Designing an antibody Fv against a Bacillota transposase

The starting design is an antibody Fv that lies across a helix and neighboring strands of a transposase from Bacillota, possibly a single domain of that protein.

Target: MKWDQIRNQYPERWVLVEALSAYSMNHKRNIEEMSVIAGYTNPKEAWSSYKNLHLLEPTRELYVFYTGNDYIEVIEQPFTGIRGLQ

Starting design: VH: QVQLVQSGAEVKETGESLNISCKVSGNSSTAGWTSWVRQMPGNGLEWMGRINLRNSDTNYRPSFQGHVTISADKSTSTAYLQWRSLKASDTAMYYCAREEATDPEETSSTDVLDIWGQGTMVTVSS VL: EIVMTQSPLTLPVTPGAPASISCRSSQSLLVNNTFSLLDWYLQKPGQSPQLLIYLASFRESGVPDRFSGSGSGTDFTLKISRVEAEDVGVYYCMQTLVGQDFGQGTRLEIK

Predicted complex (target, then binder):
């Protein structure tokens, strides 16, 4: 799904997504297509679900976005770990 | 609602052992991590370490590693903070704190300390 | 271990005036370009700490809307739009990216 489609299906939600088609340019990760894993009204739940799935499957390209935003922006930087795990 | 009830105040002498407790009650008492936080008289908060009541995994702040032991009893949903030999510098208020569980089967953690015990005052005289 | 630096350490405020507390981390707390892993706590005199703000900007349930959090990465601010007598206490920021580290605290006082 593209971002506009996700915003229409999950209005005013925090969405946990996996990148399906993405490229990097000018230190930004441009995500063209995503699959929605889950949507949440509570940002705590979105954060908790992202962290759990990232720890279980660290090679998946996962993100949490808020569908109230017209655009998504990902600045490339290395993930440094969660709770002292690397 | 999850609640944390700590054991009562302690007055001890240097060299004595001590075990203080934090009982987690309510729904999903084993979900997430339970932390211990120290507050020395007149000072700020210090995170000491945490334990996962489900599997007894522990993490310590390095400065507390080897100086205290964090343990748990899953059958009673109780976390413990233990000293083998108390020092006068162990005089402090000790809090347990944890996140509110959102789902009994949830294994994830927000790391937010939204539920706090009432504190256990430990006074160690030399 | 992440060093958390708060300023000011003591904040005298006239009732009804705004207040602002700064917290800086020694490394970025931003994850997934979305969440900064920074929480704010208040310890009122004689009480256990209580959560005010989580993930830099979200108010915990029951926290008045005069409290707001902002910032991302390494620089964070807690604001109180109109200080009330019940707001007296020590405010702590805490990072949750690598272990957990509190700032040294900011004591808010009514003058």
């Amino acid at each position: 799904m593209k971002w506009d489609q996700i915003r229409n299906q999950y209005p005013e939600r925090w969405v946990l997504v996996e990148a399906l088609s993405a490229y990097s340019m000018n230190h930004k990760r441009n995500i063209e297509e995503m699959s929605v894993i889950a949507g949440y009204t509570n940002p705590k739940e979105a954060w908790s679900s992202y962290k759990n799935l990232h720890l279980l499957e660290p090679t998946r390209e996962l993100y949490v976005f808020y569908t109230g935003n017209d655009y998504i922006e990902v600045i490339e930087q290395p993930f440094t770990g969660i709770r002292g795990l690397q | 609602q999850v609640q944390l009830v700590q054991s009562g105040a302690e007055v001890k002498e240097t060299g004595e052992s001590l075990n203080i407790s934090c009982k987690v009650s309510g729904n999903s008492s084993t979900a997430g991590w339970t932390s211990w936080v120290r507050q020395m008289p007149g000072n700020g908060l210090e995170w000491m370490g945490r334990i996962n009541l489900r599997n007894s995994d522990t993490n310590y702040r390095p400065s507390f590693q080897g100086h205290v032991t964090i343990s748990a009893d899953k059958s009673t949903s109780t976390a413990y903070l233990q000293w083998r030999s108390l020092k006068a510098s162990d005089t402090a208020m000790y809090y347990c704190a944890r996140e509110e569980a959102t789902d009994p089967e949830e294994t994830s953690s927000t790391d937010v300390l939204d539920i706090w015990g009432q504190g256990t005052m430990v006074t160690v005289s030399s | 271990e992440i060093v958390m630096t708060q300023s000011p350490l003591t904040l005298p405020v006239t009732p009804g005036a705004p207040a602002s507390i700064s917290c800086r981390s020694s490394q970025s707390l931003l994850v997934n370009n979305t969440f900064s892993l920074l929480d704010w706590y208040l310890q009122k005199p004689g009480q256990s700490p209580q959560l005010l703000i989580y993930l830099a900007s979200f108010r915990e349930s029951g926290v008045p809307d005069r409290f707001s959090g902002s910032g991302s990465g390494t620089d964070f601010t807690l604001k109180i739009s109109r200080v009330e007598a019940e707001d007296v206490g020590v405010y702590y920021c805490m990072q949750t990216l690598v272990g957990q580290d509190f700032g040294q605290g900011t004591r808010l006082e009514i003058k």

Numbering is sequential along each chain. The heavy chain's CDR-H3 makes mostly polar contacts with target K44, K51 and N52, while the light chain's CDR-L1 and CDR-L2 meet target W14, P43, W47, Y50 and V64. All structures and outcomes here come from computational predictions of the interface, not from measurement.

1. Problem: Heavy T107 hydrogen-bonds to target N52, and the backbone of heavy S109 to target K51. What follows from T to S at position 107 and S to T at 109? Solution: Predicted affinity holds level, and the starting design stays. S107 only grazes N52, while T109 keeps the backbone bond, which probably depends little on the side chain.

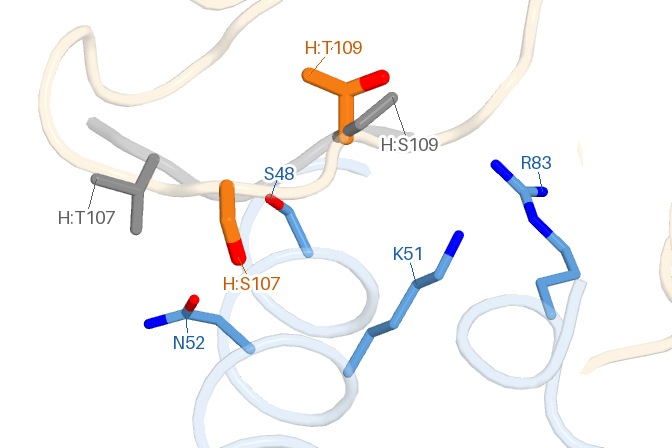
Heavy T107S and S109T near target K51 and N52, with old side chains gray, new ones orange and target residues blue. Each close-up shows one of several predicted models, with close polar atoms joined by dashes; only those that persist from model to model count as bonds in the text.

2. Problem: Light L55 rests on target W47, light F58 on target W14 and P43, and heavy N59 has no lasting contact. How does a mutant fare with light L to R at position 55, light F to Y at 58 and heavy N to Y at 59? Solution: It scores far below the starting design and cannot be placed reliably. Arginine may suit this largely nonpolar patch poorly, but the three changes cannot be separated.

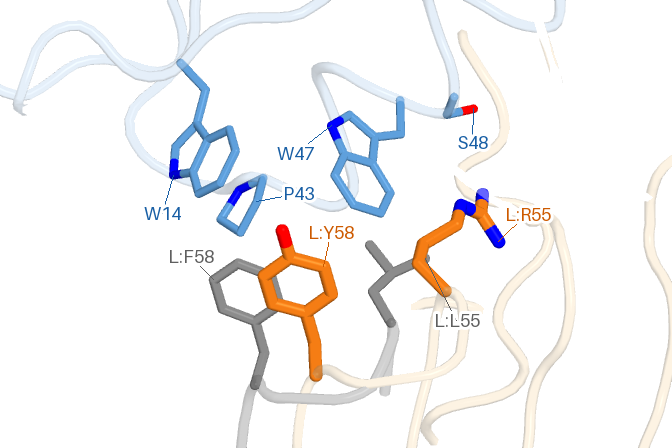
Light L55R and F58Y with target W14, P43 and W47.

3. Problem: Light Y54 touches target P43 and K44, light L55 touches target W47, and light L97 brushes target I82 and G84. What about Y to P at position 54, L to F at 55 and L to F at 97? Solution: The modelled interaction is about as strong, so nothing is kept. P54 loses contact, F55 covers P43, K44 and W47, and F97 reaches target R83 and G84. Gains and losses may cancel.

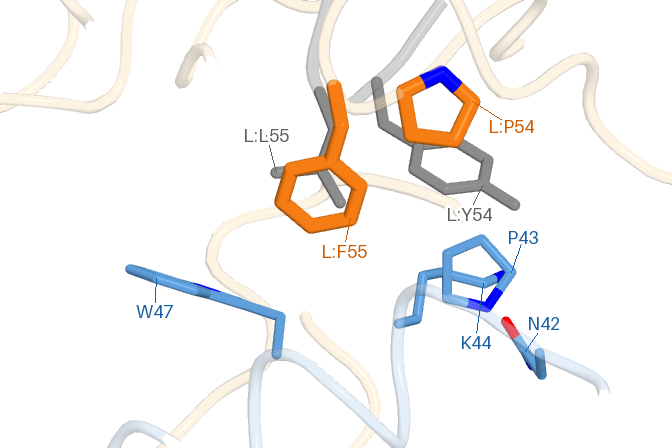
Light Y54P and L55F with target P43, K44 and W47.

4. Problem: Light N32 lies against target Y50 and Y63, and light L37 against target W47. What comes of N to W at position 32 and L to I at 37? Solution: Predicted affinity rises sharply, making this the best design so far. The Fv repositions, and W32 contacts target W47, Y50, Y63, V64, F65 and V74 while hydrogen-bonding to the backbone of target R83. I37 stays on W47. The large indole filling an aromatic pocket is the likelier cause, though it is not tested alone.

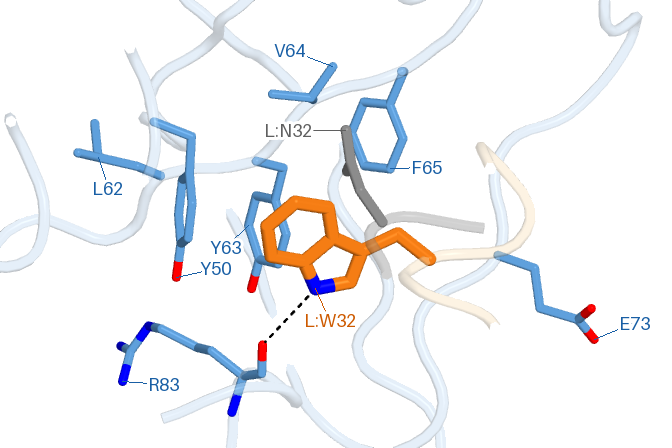
Light N32W among target Y50, Y63, V64 and F65, with the old binder overlaid on the new pose.

5. Problem: Heavy E106 hydrogen-bonds to target S48, light I37 touches target W47, and light Y54 touches target K44. What happens with heavy E to R at position 106, light I to T at 37 and light Y to F at 54? Solution: The modelled interaction gets much weaker, and the mutant is dropped. R106 forms a salt bridge with target E45, T37 keeps W47, and F54 adds target P43. However, the Fv moves and heavy T107 loses its bonds to target N52, which may outweigh those gains.

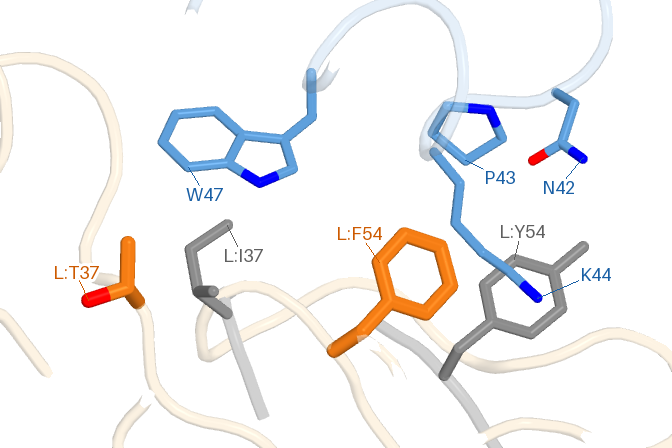
Light I37T and Y54F with target P43, K44 and W47.

6. Problem: Light I37 sits on target W47, and light F58 on target W14 and P43. How do I to V at position 37 and F to I at 58 compare? Solution: This mutant scores far below the best design so far, with no dependable placement. Both side chains shrink and one loses its ring, perhaps leaving the two target tryptophans poorly covered.

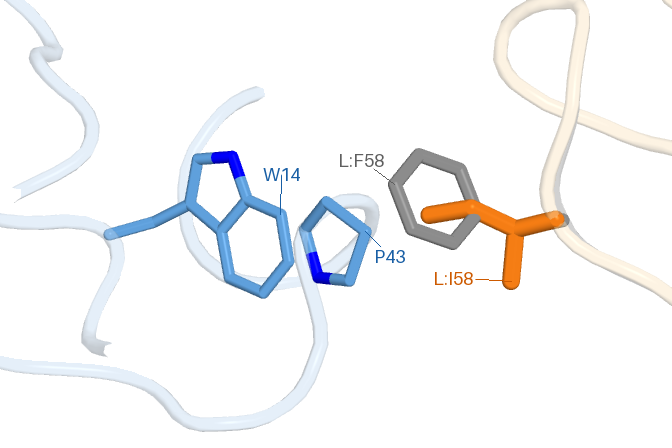
Light F58I beside target W14 and P43, with the mutant overlaid on the earlier pose.

7. Problem: Light I37 and F58 keep those same partners, while light G99 has none. What results from I to L at position 37, F to Y at 58 and G to E at 99? Solution: Predicted affinity rises, and all three are carried forward. L37 and Y58 touch what their predecessors did, and E99 finds no steady partner, so the contacts do not explain the gain. Tyrosine at 58 is evidently tolerated, which suggests mutant 2 suffered from its other changes.

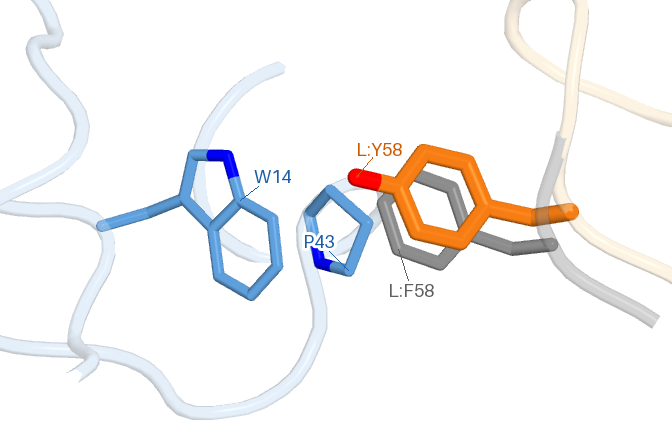
Light F58Y beside target W14 and P43.

8. Problem: Heavy S108 touches target K51 and hydrogen-bonds to target N52, and light L55 now leans on target P43 and K44. What do heavy S to D at position 108 and light L to V at 55 do? Solution: Predicted affinity falls steeply, and no trustworthy pose emerges. Aspartate may disturb the serine's hydrogen bonds, or valine may be too short. Neither is kept.

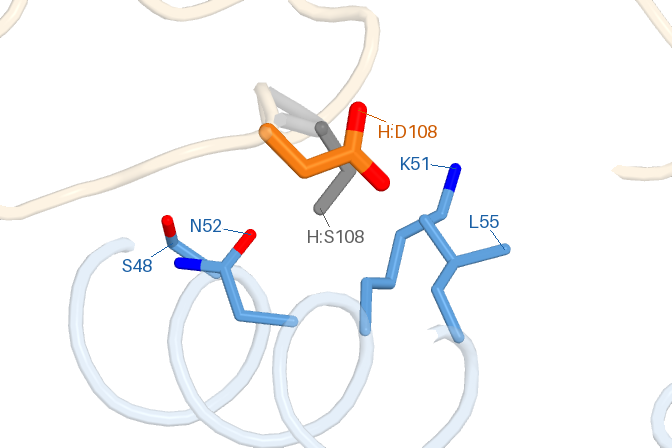
Heavy S108D near target S48, K51 and N52.

9. Problem: Heavy S109 bonds through its backbone to target K51, heavy T110 touches target K44, and light W32 fills the aromatic pocket. What about heavy S to T at position 109, heavy T to K at 110 and light W to S at 32? Solution: The modelled interaction becomes far weaker, so the mutant is discarded. T109 bonds to target S48 instead, and K110 gains a salt bridge with target E45, but S32 touches only target Y50. The emptied pocket is the likeliest cost.

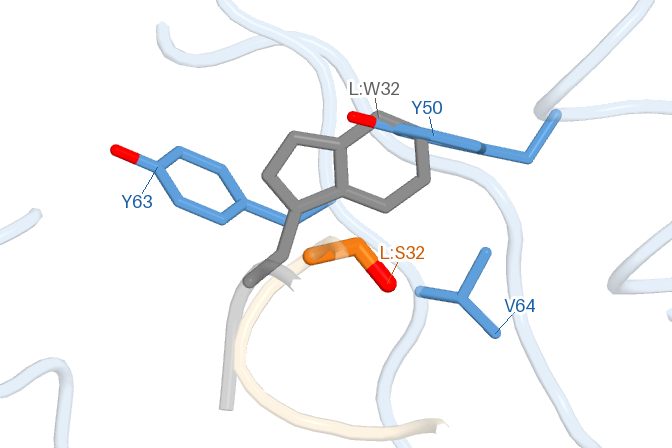
Light W32S with target Y50, Y63 and V64, the old binder overlaid on the new pose.

10. Problem: Light L55 contacts target P43 and K44, and light L97 skims target I82 and R83. How does L to V at position 55 fare with L to D at 97? Solution: The mutant scores far below the best design so far, and its placement is uncertain. This second large loss with V55 casts suspicion on the short side chain, although a charge beside I82 could also hurt.

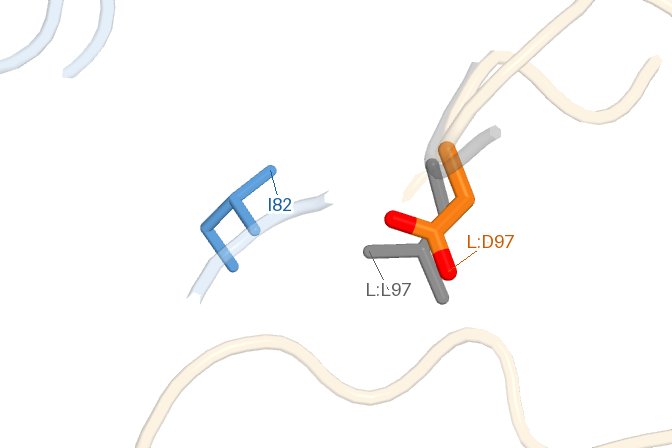
Light L97D near target I82, with the mutant overlaid on the earlier pose.

11. Problem: Heavy T102 touches target E45, and light L55 touches target P43 and K44. What follows from heavy T to I at position 102 and light L to M at 55? Solution: The modelled interaction gets stronger, and this becomes the best design so far. I102 stays against E45, while M55 adds target W47. Methionine's flexible reach plausibly helps, though either change could be responsible.

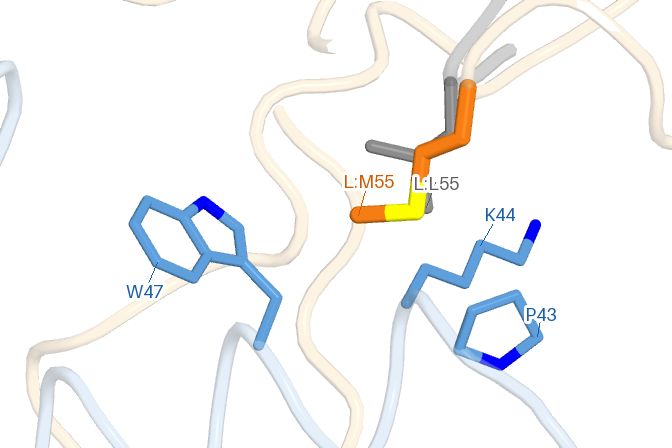
Light L55M with target P43, K44 and W47.

12. Problem: Heavy T110 lies against target K44, and light W32 occupies its pocket. What happens with heavy T to D at position 110 and light W to N at 32? Solution: Predicted affinity drops a long way, and neither is retained. The Fv shifts, D110 loses contact, and N32 only hydrogen-bonds to the backbone of target L62. One polar bond seems a poor substitute for broad aromatic packing.

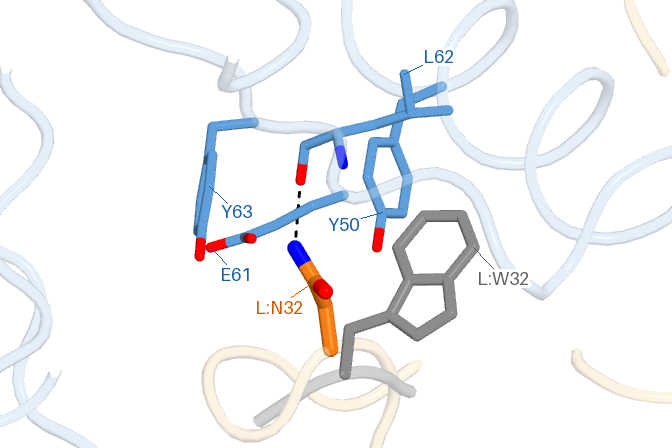
Light W32N with target Y50, L62 and Y63, the old binder overlaid on the new pose.

13. Problem: Light N33 bonds through its backbone to target N69, light Y54 touches target K44, and light V98 grazes target T80, G81 and R83. What comes of N to Y at position 33, Y to W at 54 and V to P at 98? Solution: A much weaker modelled interaction rules this mutant out. Y33 meets target E76, W54 spans target P43, K44 and W47, and P98 loses contact. The added bulk may displace the Fv, as light F35 leaves target W14 and light M55 leaves K44.

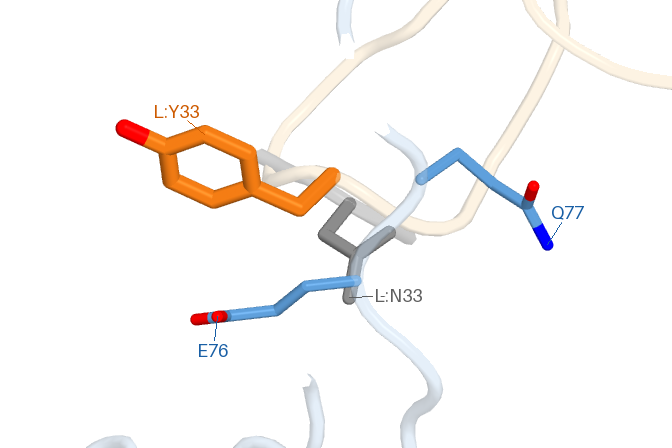
Light N33Y near target E76 and Q77, with the old binder overlaid on the new pose.

14. Problem: Light W32 sits in its pocket, and the backbone of light E99 now bonds to target R83. How do W to N at position 32 and E to G at 99 compare? Solution: Predicted affinity falls heavily, so both are left behind. N32 touches target Y50 and bonds to the backbone of target L62, while G99 makes no contact. Every mutant that removes W32 fares far worse, pointing to the tryptophan, although each carries other changes.

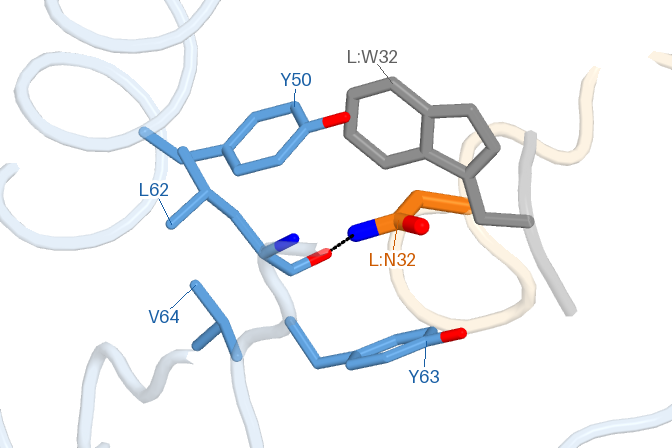
Light W32N with target Y50, Y63 and V64, the old binder overlaid on the new pose.

15. Problem: Heavy T110 touches target K44, light N33 bonds to target N69, and light F35 contacts target W14, P43, A46, W47 and V64. What about heavy T to Y at position 110, light N to L at 33 and light F to Q at 35? Solution: This scores far below the best design so far. The Fv binds differently in the model, with Y110 on target S48, L33 backbone-bonded to target Q77, and Q35 on W47 and target Y50. Losing the phenyl ring may remove a hydrophobic anchor.

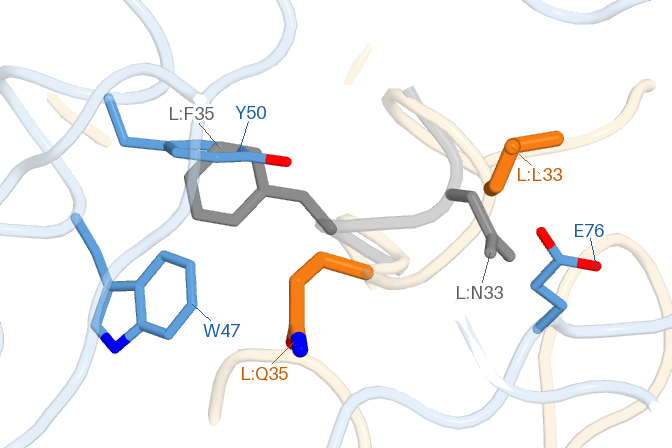
Light N33L and F35Q with target W47, Y50 and E76, the old binder overlaid on the new pose.

16. Problem: Heavy T107 now only brushes target N52 and L55, and light V31 rests on target W47. What results from heavy T to I at position 107 and light V to I at 31? Solution: Predicted affinity is essentially unchanged, and neither is adopted. I107 touches L55 and bonds through its backbone to N52, while I31 stays on W47. Both positions seem to tolerate modest substitutions.

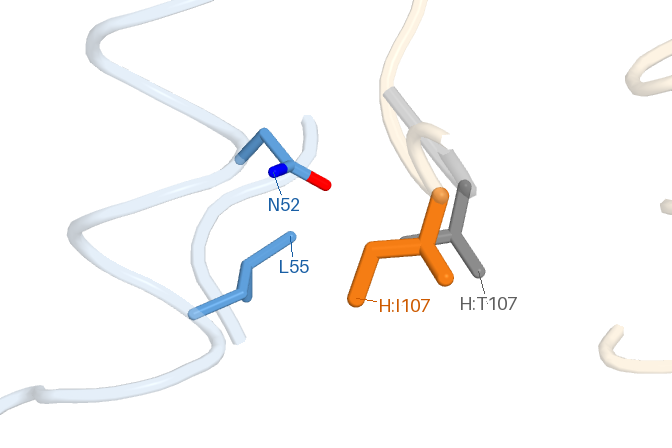
Heavy T107I beside target N52 and L55.

The overall best is mutant 11, which carries heavy T102I and light N32W, F58Y, L55M and G99E. It scores far above the starting design, and its interface is predicted with confidence.

Final design: VH: QVQLVQSGAEVKETGESLNISCKVSGNSSTAGWTSWVRQMPGNGLEWMGRINLRNSDTNYRPSFQGHVTISADKSTSTAYLQWRSLKASDTAMYYCAREEAIDPEETSSTDVLDIWGQGTMVTVSS VL: EIVMTQSPLTLPVTPGAPASISCRSSQSLLVWNTFSLLDWYLQKPGQSPQLLIYMASYRESGVPDRFSGSGSGTDFTLKISRVEAEDVGVYYCMQTLVEQDFGQGTRLEIK

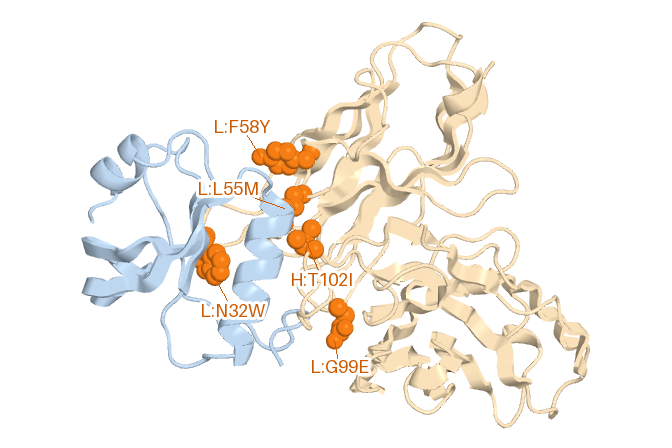
The final complex, with the target pale blue, the binder pale orange and side chains that differ from the start as orange spheres.

The predictions favor a hydrophobic light-chain core on this target. The clearest preference is tryptophan at light 32, in the pocket lined by target W47, Y50, Y63, V64, F65 and V74. Around target W14, P43 and W47, they favor aromatic rings at light 35 and 58, leucine or isoleucine at light 37, and a long nonpolar residue such as methionine at light 55.

Polar contacts complete the modelled interface. Heavy S108 and S109 hydrogen-bond along the target helix, while acidic residues meet the target's positive charges: heavy E100 and light E60 pair with K44, heavy D111 with K51 and R83, and heavy E99 with R83.

The predictions argue against small polar residues at light 32 and against shrinking or adding polarity to the surrounding hydrophobic residues. New salt bridges to target E45 do not rescue the mutants that gain them. Because every mutant combines changes, these single-position preferences remain inferences.